The target was gluconokinase from Hyphomicrobiales.

Target sequence: MTNAVSGLCPQWAQAGHILVMGIAGTGKSEIANRLAAALGGTFIEADDFHSRENVERMRQGIGLTDADRWPWLGAVAQAALCASGSPVIIACSALKRSYRDFLRAKIGALPMFYLIGTPELIGERLANRPGHFATGSLLESQMSTLEPPGEDEATITLDIRLPPEAIVAAALTHLDRMAADGY

Starting binder sequence: SEYREFLRKFDRYFLEAEKLDKEERRKIWRKLKKEVKEEGKKYPELVEILLKYFASFFGIDYDED

Structure prediction before any mutation:
Amino acid sequence: MTNAVSGLCPQWAQAGHILVMGIAGTGKSEIANRLAAALGGTFIEADDFHSRENVERMRQGIGLTDADRWPWLGAVAQAALCASGSPVIIACSALKRSYRDFLRAKIGALPMFYLIGTPELIGERLANRPGHFATGSLLESQMSTLEPPGEDEATITLDIRLPPEAIVAAALTHLDRMAADGY
Amino acid sequence: SEYREFLRKFDRYFLEAEKLDKEERRKIWRKLKKEVKEEGKKYPELVEILLKYFASFFGIDYDED
């Protein structure tokens, strides 16, 4: 799983859109922004498209429902389709397979970098909360909601223990390898 | 905090698995799963969520395992 997706997938060879996904705190936005800059593309922050109500719930540490997410994902897809510049790098949690399927149905091919949280990251997030794991918290919601990328999804997992510049370098290396192999 | 101490024990499994193929990772996963369950007895709901979350790193479909 930590190996590059083999150069078997045409989704990487000509990707106009790339997803950077993971739970909150994994650095999705920073990595996506840097990646877009390095590739001369466009960065889209999915959180910019949340309703005011969703933003307030997340600020309170309250998880979102599917009903809260569908309008948001629609707005993200529309922004991705309307963006100028290529590639378009989208930072979006996109935790359920159905959310990713929705985005792919709207956008087309959408290979992704998956920023998986490590035991250390999870421990730090739990330590920064009063006392104990709480039902209804944003962390619990995200961890319970997450359906990891399937084997049929074009995904490269990135190690978030590295500094951001090293994570971006690894992502670029995978992209360069795919381009070289994809002739 | 006790969560930090609990979870820090498991980083070594992720480091060990990084260099291994899928077949070898499955062996590491079984050790990790057993230890998480044993060390996390007082957090049963957290343990289940953690194992499901970590399974993807090891190439495991947790719902099948």

All structures and binding outcomes here are computer predictions, not measurements.

Round 1 made the replacement F54Y in the binder, and predicted affinity decreased. F54, on helix 3, had rested against the target's P119, whereas the tyrosine variant could not be placed reliably on the target. The added hydroxyl may have been hard to accommodate beside a nonpolar proline ring, since a buried polar group usually needs a hydrogen-bonding partner.

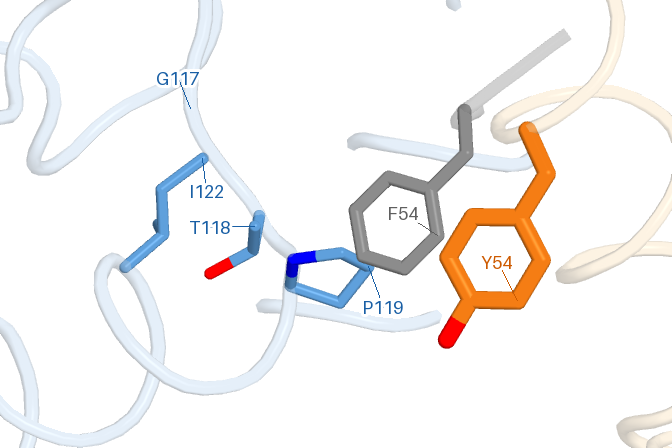
F54Y near the target's G117, T118, P119 and I122, with the old side chain in gray, the new one in orange and target residues in blue. These views use one predicted model apiece and draw its polar contacts as dashes; a bond that most other predictions lack is treated as absent in the text.

Round 2 tried L7F on the binder's helix 1, which scored below the starting design. The leucine had fitted against the target's P119, I122 and G123. With phenylalanine, the binding arrangement became uncertain. Both side chains are hydrophobic, so the larger, flatter ring was probably a poorer match in shape.

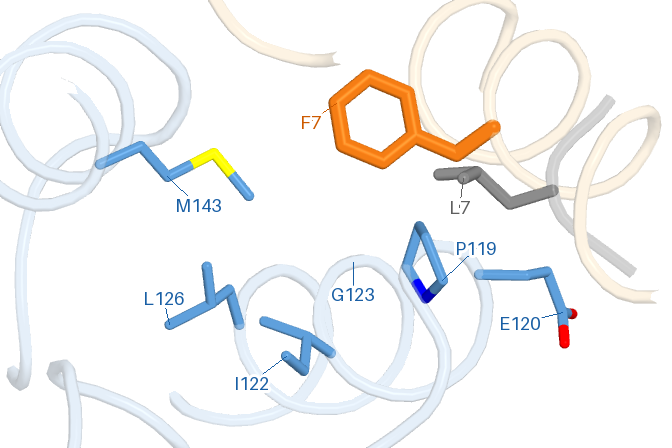
L7F beside the target's P119, E120, I122, G123, L126 and M143.

In round 3, Y3E and D11A together came out behind in the prediction. On helix 1, the binder's Y3 had contacted the target's L126 and H132 and hydrogen-bonded to the backbone of F133. The binder's D11 had hydrogen-bonded to the backbone of the target's E120, despite their like charges. The variant had no dependable pose. Losing these interactions may have outweighed any relief from repulsion, but the effects of the two replacements could not be separated.

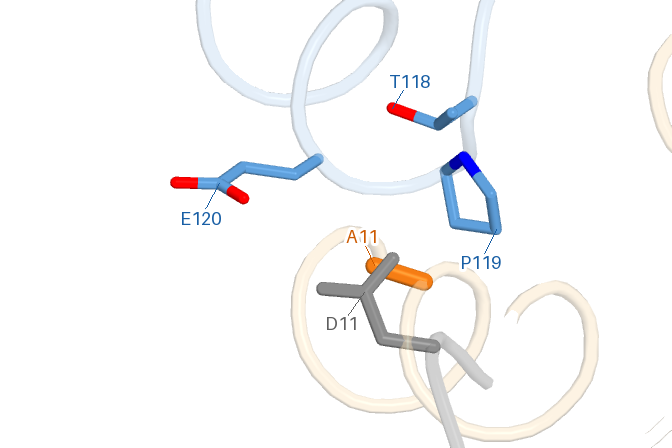
D11A overlaid on the earlier design's pose, with the target's T118, P119 and E120.

Round 4 paired I49A with F57V on helix 3, and predicted affinity increased. The binder's I49 had lain against the target's M143; the smaller alanine met E140 and S144 as well. The binder's F57 had leaned on the target's I116, which the valine only grazed.

The whole binder also shifted. Its Y3 gained contact with the target's G136, including a backbone hydrogen bond, and its R4 formed a salt bridge to the target's E120. The binder's F10 and F14 left the target's P119, and D11 lost its backbone hydrogen bond. Less bulk on helix 3 may have allowed a better seating, although neither replacement could be credited alone. Both were carried forward.

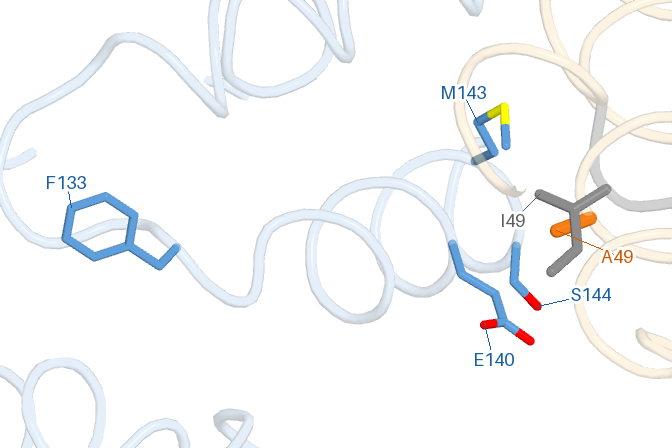
I49A among the target's F133, E140, M143 and S144.

S56A, the replacement in round 5, was favored by the calculation over the best design so far. On helix 3, the binder's serine had hydrogen-bonded to the target's Y114 and touched P148. Alanine gave up that bond and nestled against both L146 and P148. Elsewhere, the binder's Y3 gained a hydrogen bond to the target's E140, while A49 lost touch with the target's S144. A small, helix-friendly methyl group plausibly suited this nonpolar patch better than a hydroxyl did. A56 was kept.

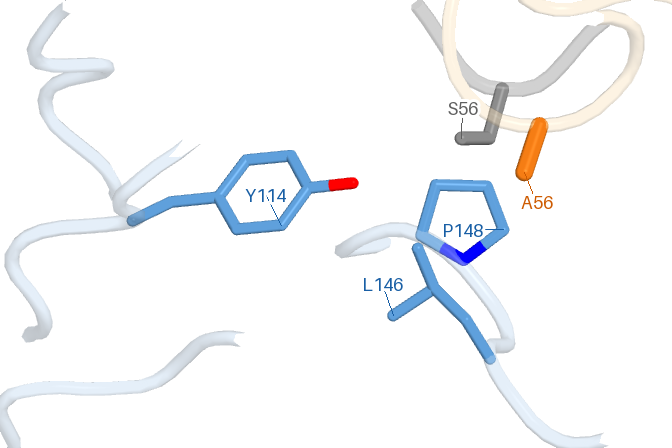
S56A with the target's Y114, L146 and P148.

Round 6 introduced L7K and scored far below the best design so far. In the shifted pose, the binder's L7 sat against the target's P119 and E120. Lysine might have paired with that glutamate, but no reliable complex emerged. Taken with L7F, this suggested that the site needed both the shape and the nonpolar character of leucine.

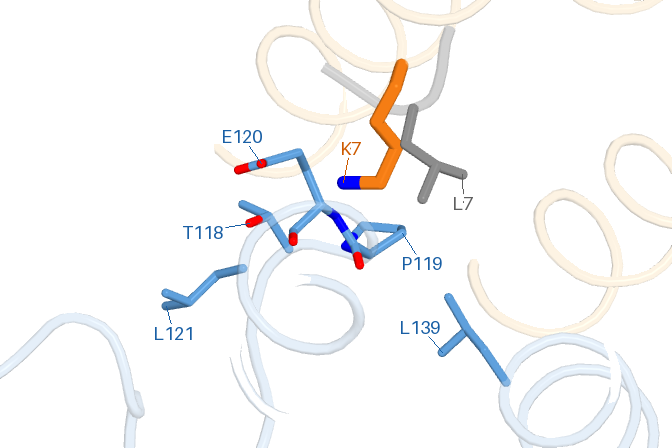
L7K overlaid on the earlier design's pose, near the target's T118, P119, E120, L121 and L139.

The replacement in round 7, R4L on helix 1, was predicted to stabilize the complex. The binder's arginine had formed salt bridges with the target's E120 and E124. Leucine surrendered them, stayed against E124 and added contact with G123. Exposed salt bridges often contribute little because water competes for the charges, and covering the target's helix at a glycine, where no side chain is in the way, may have been worth more. L4 joined I49A, S56A and F57V in the best design so far.

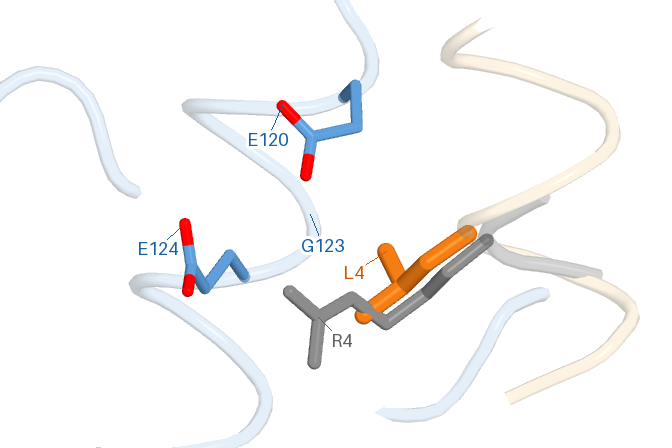
R4L facing the target's E120, G123 and E124.

With F14E in round 8, predicted affinity decreased sharply. The binder's F14, on helix 1, had spread its ring over the target's I116, G117 and T118. The glutamate variant found no convincing placement. It probably suffered both from losing that broad contact and from bringing a charge against an uncharged stretch of the target.

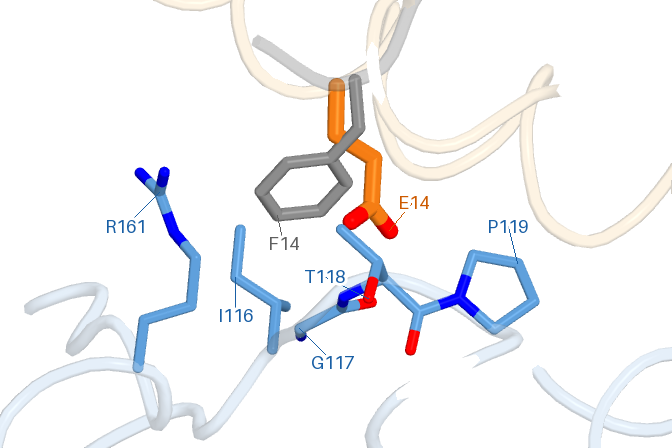
F14E overlaid on the earlier design's pose, with the target's I116, G117, T118, P119 and R161.

Round 9 tested E45Q, which scored about level with the best design so far. At this helix 3 position, glutamate and glutamine alike only brushed the target's E140. Removing a negative charge near another can help, but the contact was apparently too marginal to matter. The binder retained E45.

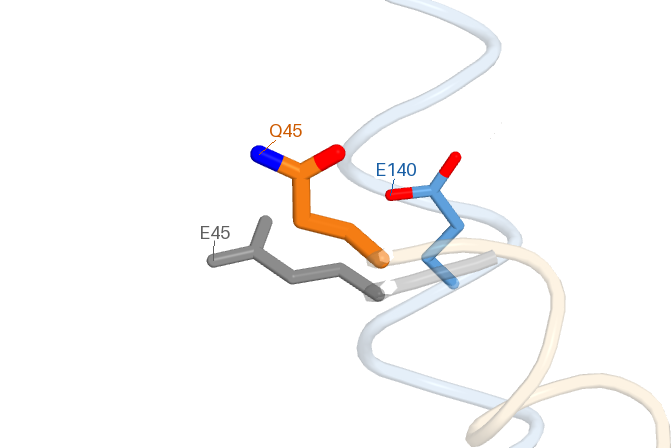
E45Q next to the target's E140.

Round 10 combined L50E and A56I on helix 3, and the calculation strongly disfavored the pair. The binder's L50 had pressed against the target's P119, and its A56 against the target's L146 and P148. The variant's position on the target was uncertain. Glutamate may have put a charge into a hydrophobic contact, and the branched isoleucine may have crowded a space that suited alanine. Either or both could have been responsible.

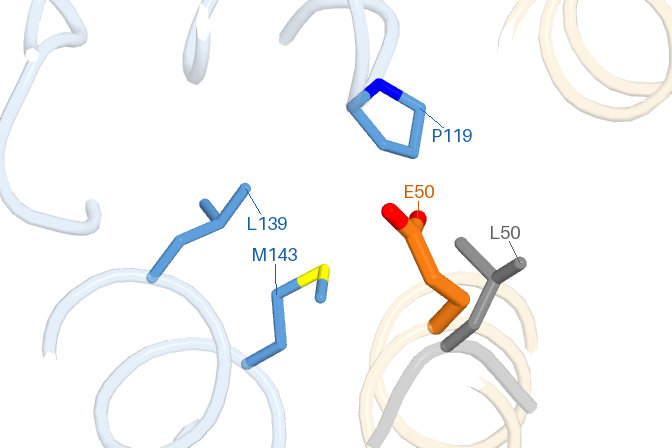
L50E overlaid on the earlier design's pose, near the target's P119, L139 and M143.

In round 11, F14Y with E18K came out far behind in the prediction. The binder's F14 had covered the target's I116, G117 and T118. Farther along helix 1, E18 had formed a salt bridge with the target's R161 while lying near the like-charged D159. No trustworthy pose was obtained for the variant. Lysine would have faced repulsion from R161, and tyrosine added a hydroxyl to a packed ring, but their shares of the loss were unknown.

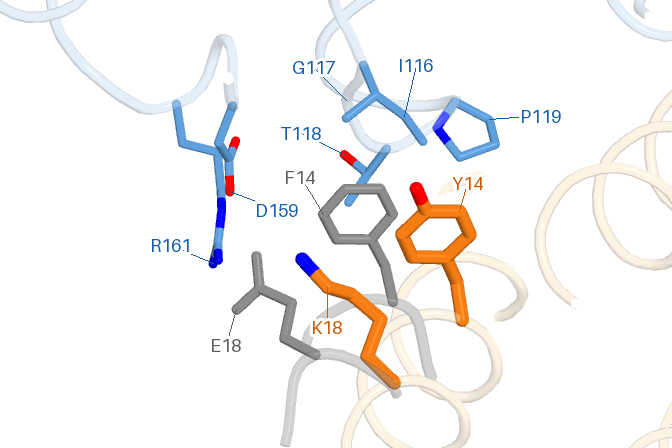
F14Y and E18K with the target's I116, G117, T118, P119, D159 and R161.

Round 12 made the replacement L4A, and predicted affinity decreased. Where the binder's leucine had reached the target's G123 and E124, alanine managed only a faint contact with E120. This supported the view that R4L had helped by adding nonpolar packing, and that a side chain needed some length to provide it.

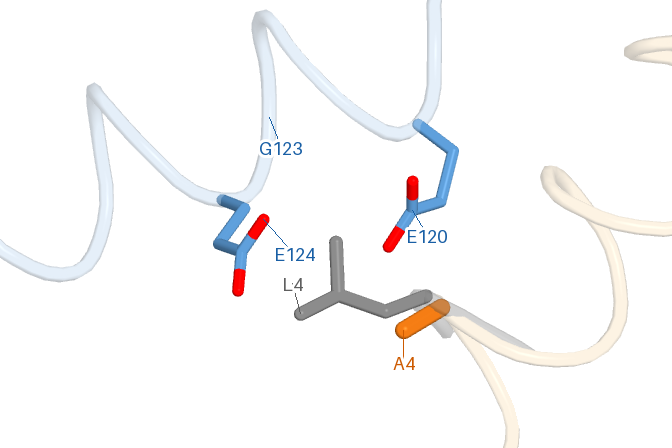
L4A opposite the target's E120, G123 and E124.

R8E, in round 13, was predicted to destabilize the complex substantially. The binder's R8, on helix 1, had lain along the target's E120 and formed a salt bridge with it; the new glutamate scarcely reached that residue. Other contacts rearranged too. The binder's F10 met the target's P119, and D11 hydrogen-bonded to the target's T118 and E120 backbone, while F14 lost the target's I116 and L15 lost its R161. Repulsion from the target's E120 probably unsettled the helix, and the new contacts did not compensate.

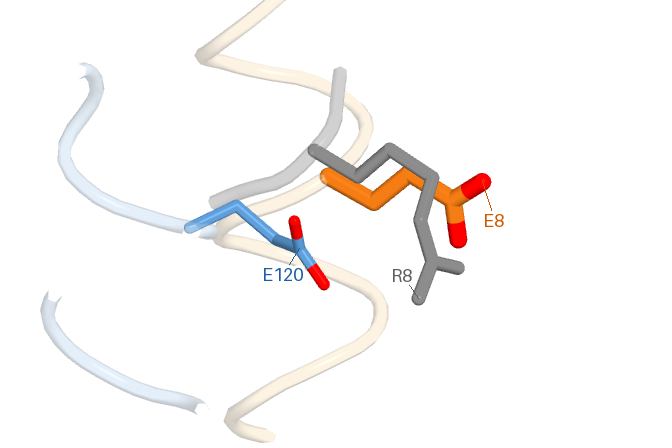
R8E beside the target's E120.

Round 14 tried Y53W on helix 3, which scored far below the best design so far. The binder's tyrosine had fitted among the target's P119, M143 and L146, with a hydrogen bond to the backbone of G117. With tryptophan, the binder could not be positioned with any certainty. The larger ring system lacks the hydroxyl, so it probably disturbed both the packing and the hydrogen bond.

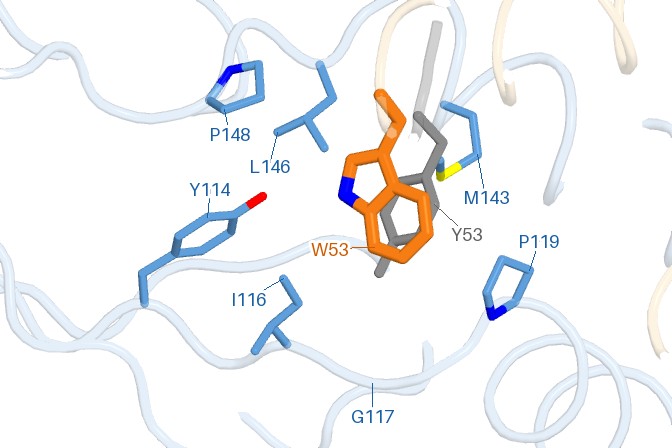
Y53W among the target's Y114, I116, G117, P119, M143, L146 and P148.

In round 15, R8K left predicted affinity essentially unchanged. Like the binder's arginine, lysine rested against the target's E120, though without the salt bridge. That particular bond thus seemed dispensable. Set beside R8E, the result suggested that a long, positively charged side chain was sufficient here. R8 stayed in the design.

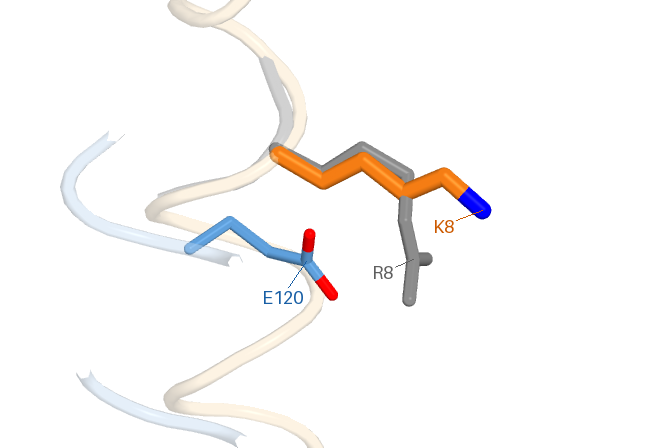
R8K beside the target's E120.

Round 16 brought together Y3N and K52L, and predicted affinity decreased greatly. The binder's Y3 had lain on the target's G136, hydrogen-bonding to its backbone and to E140. The binder's K52, on helix 3, had touched the target's S144. The variant yielded no credible arrangement. Asparagine may have been too short to stand in for tyrosine, in keeping with the setback in round 3, but position 3 was never changed alone and K52L could also have contributed.

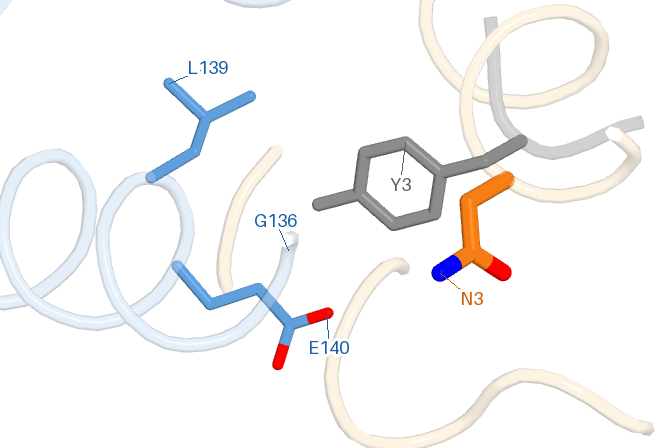
Y3N overlaid on the earlier design's pose, with the target's G136, L139 and E140.

E18Q, in round 17, was disfavored by the calculation. The binder's glutamine traded the salt bridge to the target's R161 for a hydrogen bond and removed the like-charge pairing with D159. The binder's F14 also slid from the target's I116, G117 and T118 onto P119, while D11 gained hydrogen bonds to the target's T118 and E120 backbone. Attraction to R161 appeared to outweigh repulsion from D159, and it may have helped hold helix 1 in place.

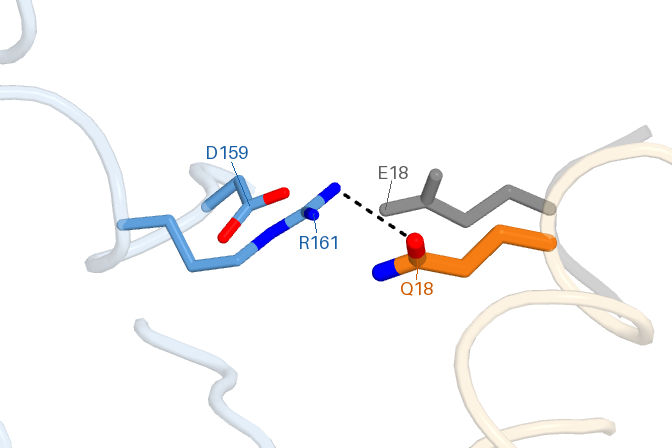
E18Q with the target's D159 and R161.

The best design overall was the one from round 7, carrying R4L, I49A, S56A and F57V. It came out far ahead of the starting design in the prediction, and its interface was modelled with confidence.

Final binder sequence: SEYLEFLRKFDRYFLEAEKLDKEERRKIWRKLKKEVKEEGKKYPELVEALLKYFAAVFGIDYDED

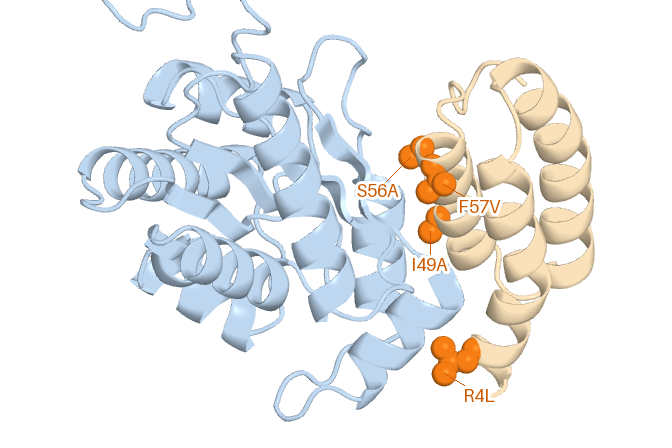
The whole final complex, with the target in pale blue, the binder in pale orange and side chains that differ from the start as orange spheres.

For this target, the predictions favored a closely fitted, largely nonpolar interface built from helices 1 and 3. The binder's L7, L50, Y53 and F54 gathered around the target's P119, with Y53 also hydrogen-bonding to the target's G117 backbone, and the binder's F14 covered the target's I116 to T118. Larger or more polar side chains were disfavored wherever they were tried in this group, although L50 was changed only as part of a pair.

Around that core, the calculation preferred leucine at binder position 4, over the target's G123 and E124, and alanine at 56, against the target's L146 and P148. Smaller residues at binder positions 49 and 57 were favored as a pair. Tyrosine at position 3, bonding to the target's G136 and E140, looked worth keeping, though the evidence came only from paired replacements.

Charge preferences were local: arginine or lysine at binder position 8, facing the target's E120, and glutamate at 18, facing the target's R161, while position 45 accepted glutamate or glutamine. The predictions argued against putting charges into the nonpolar core, enlarging its rings, shortening L4 to alanine, placing an acid at position 8 or removing the one at 18.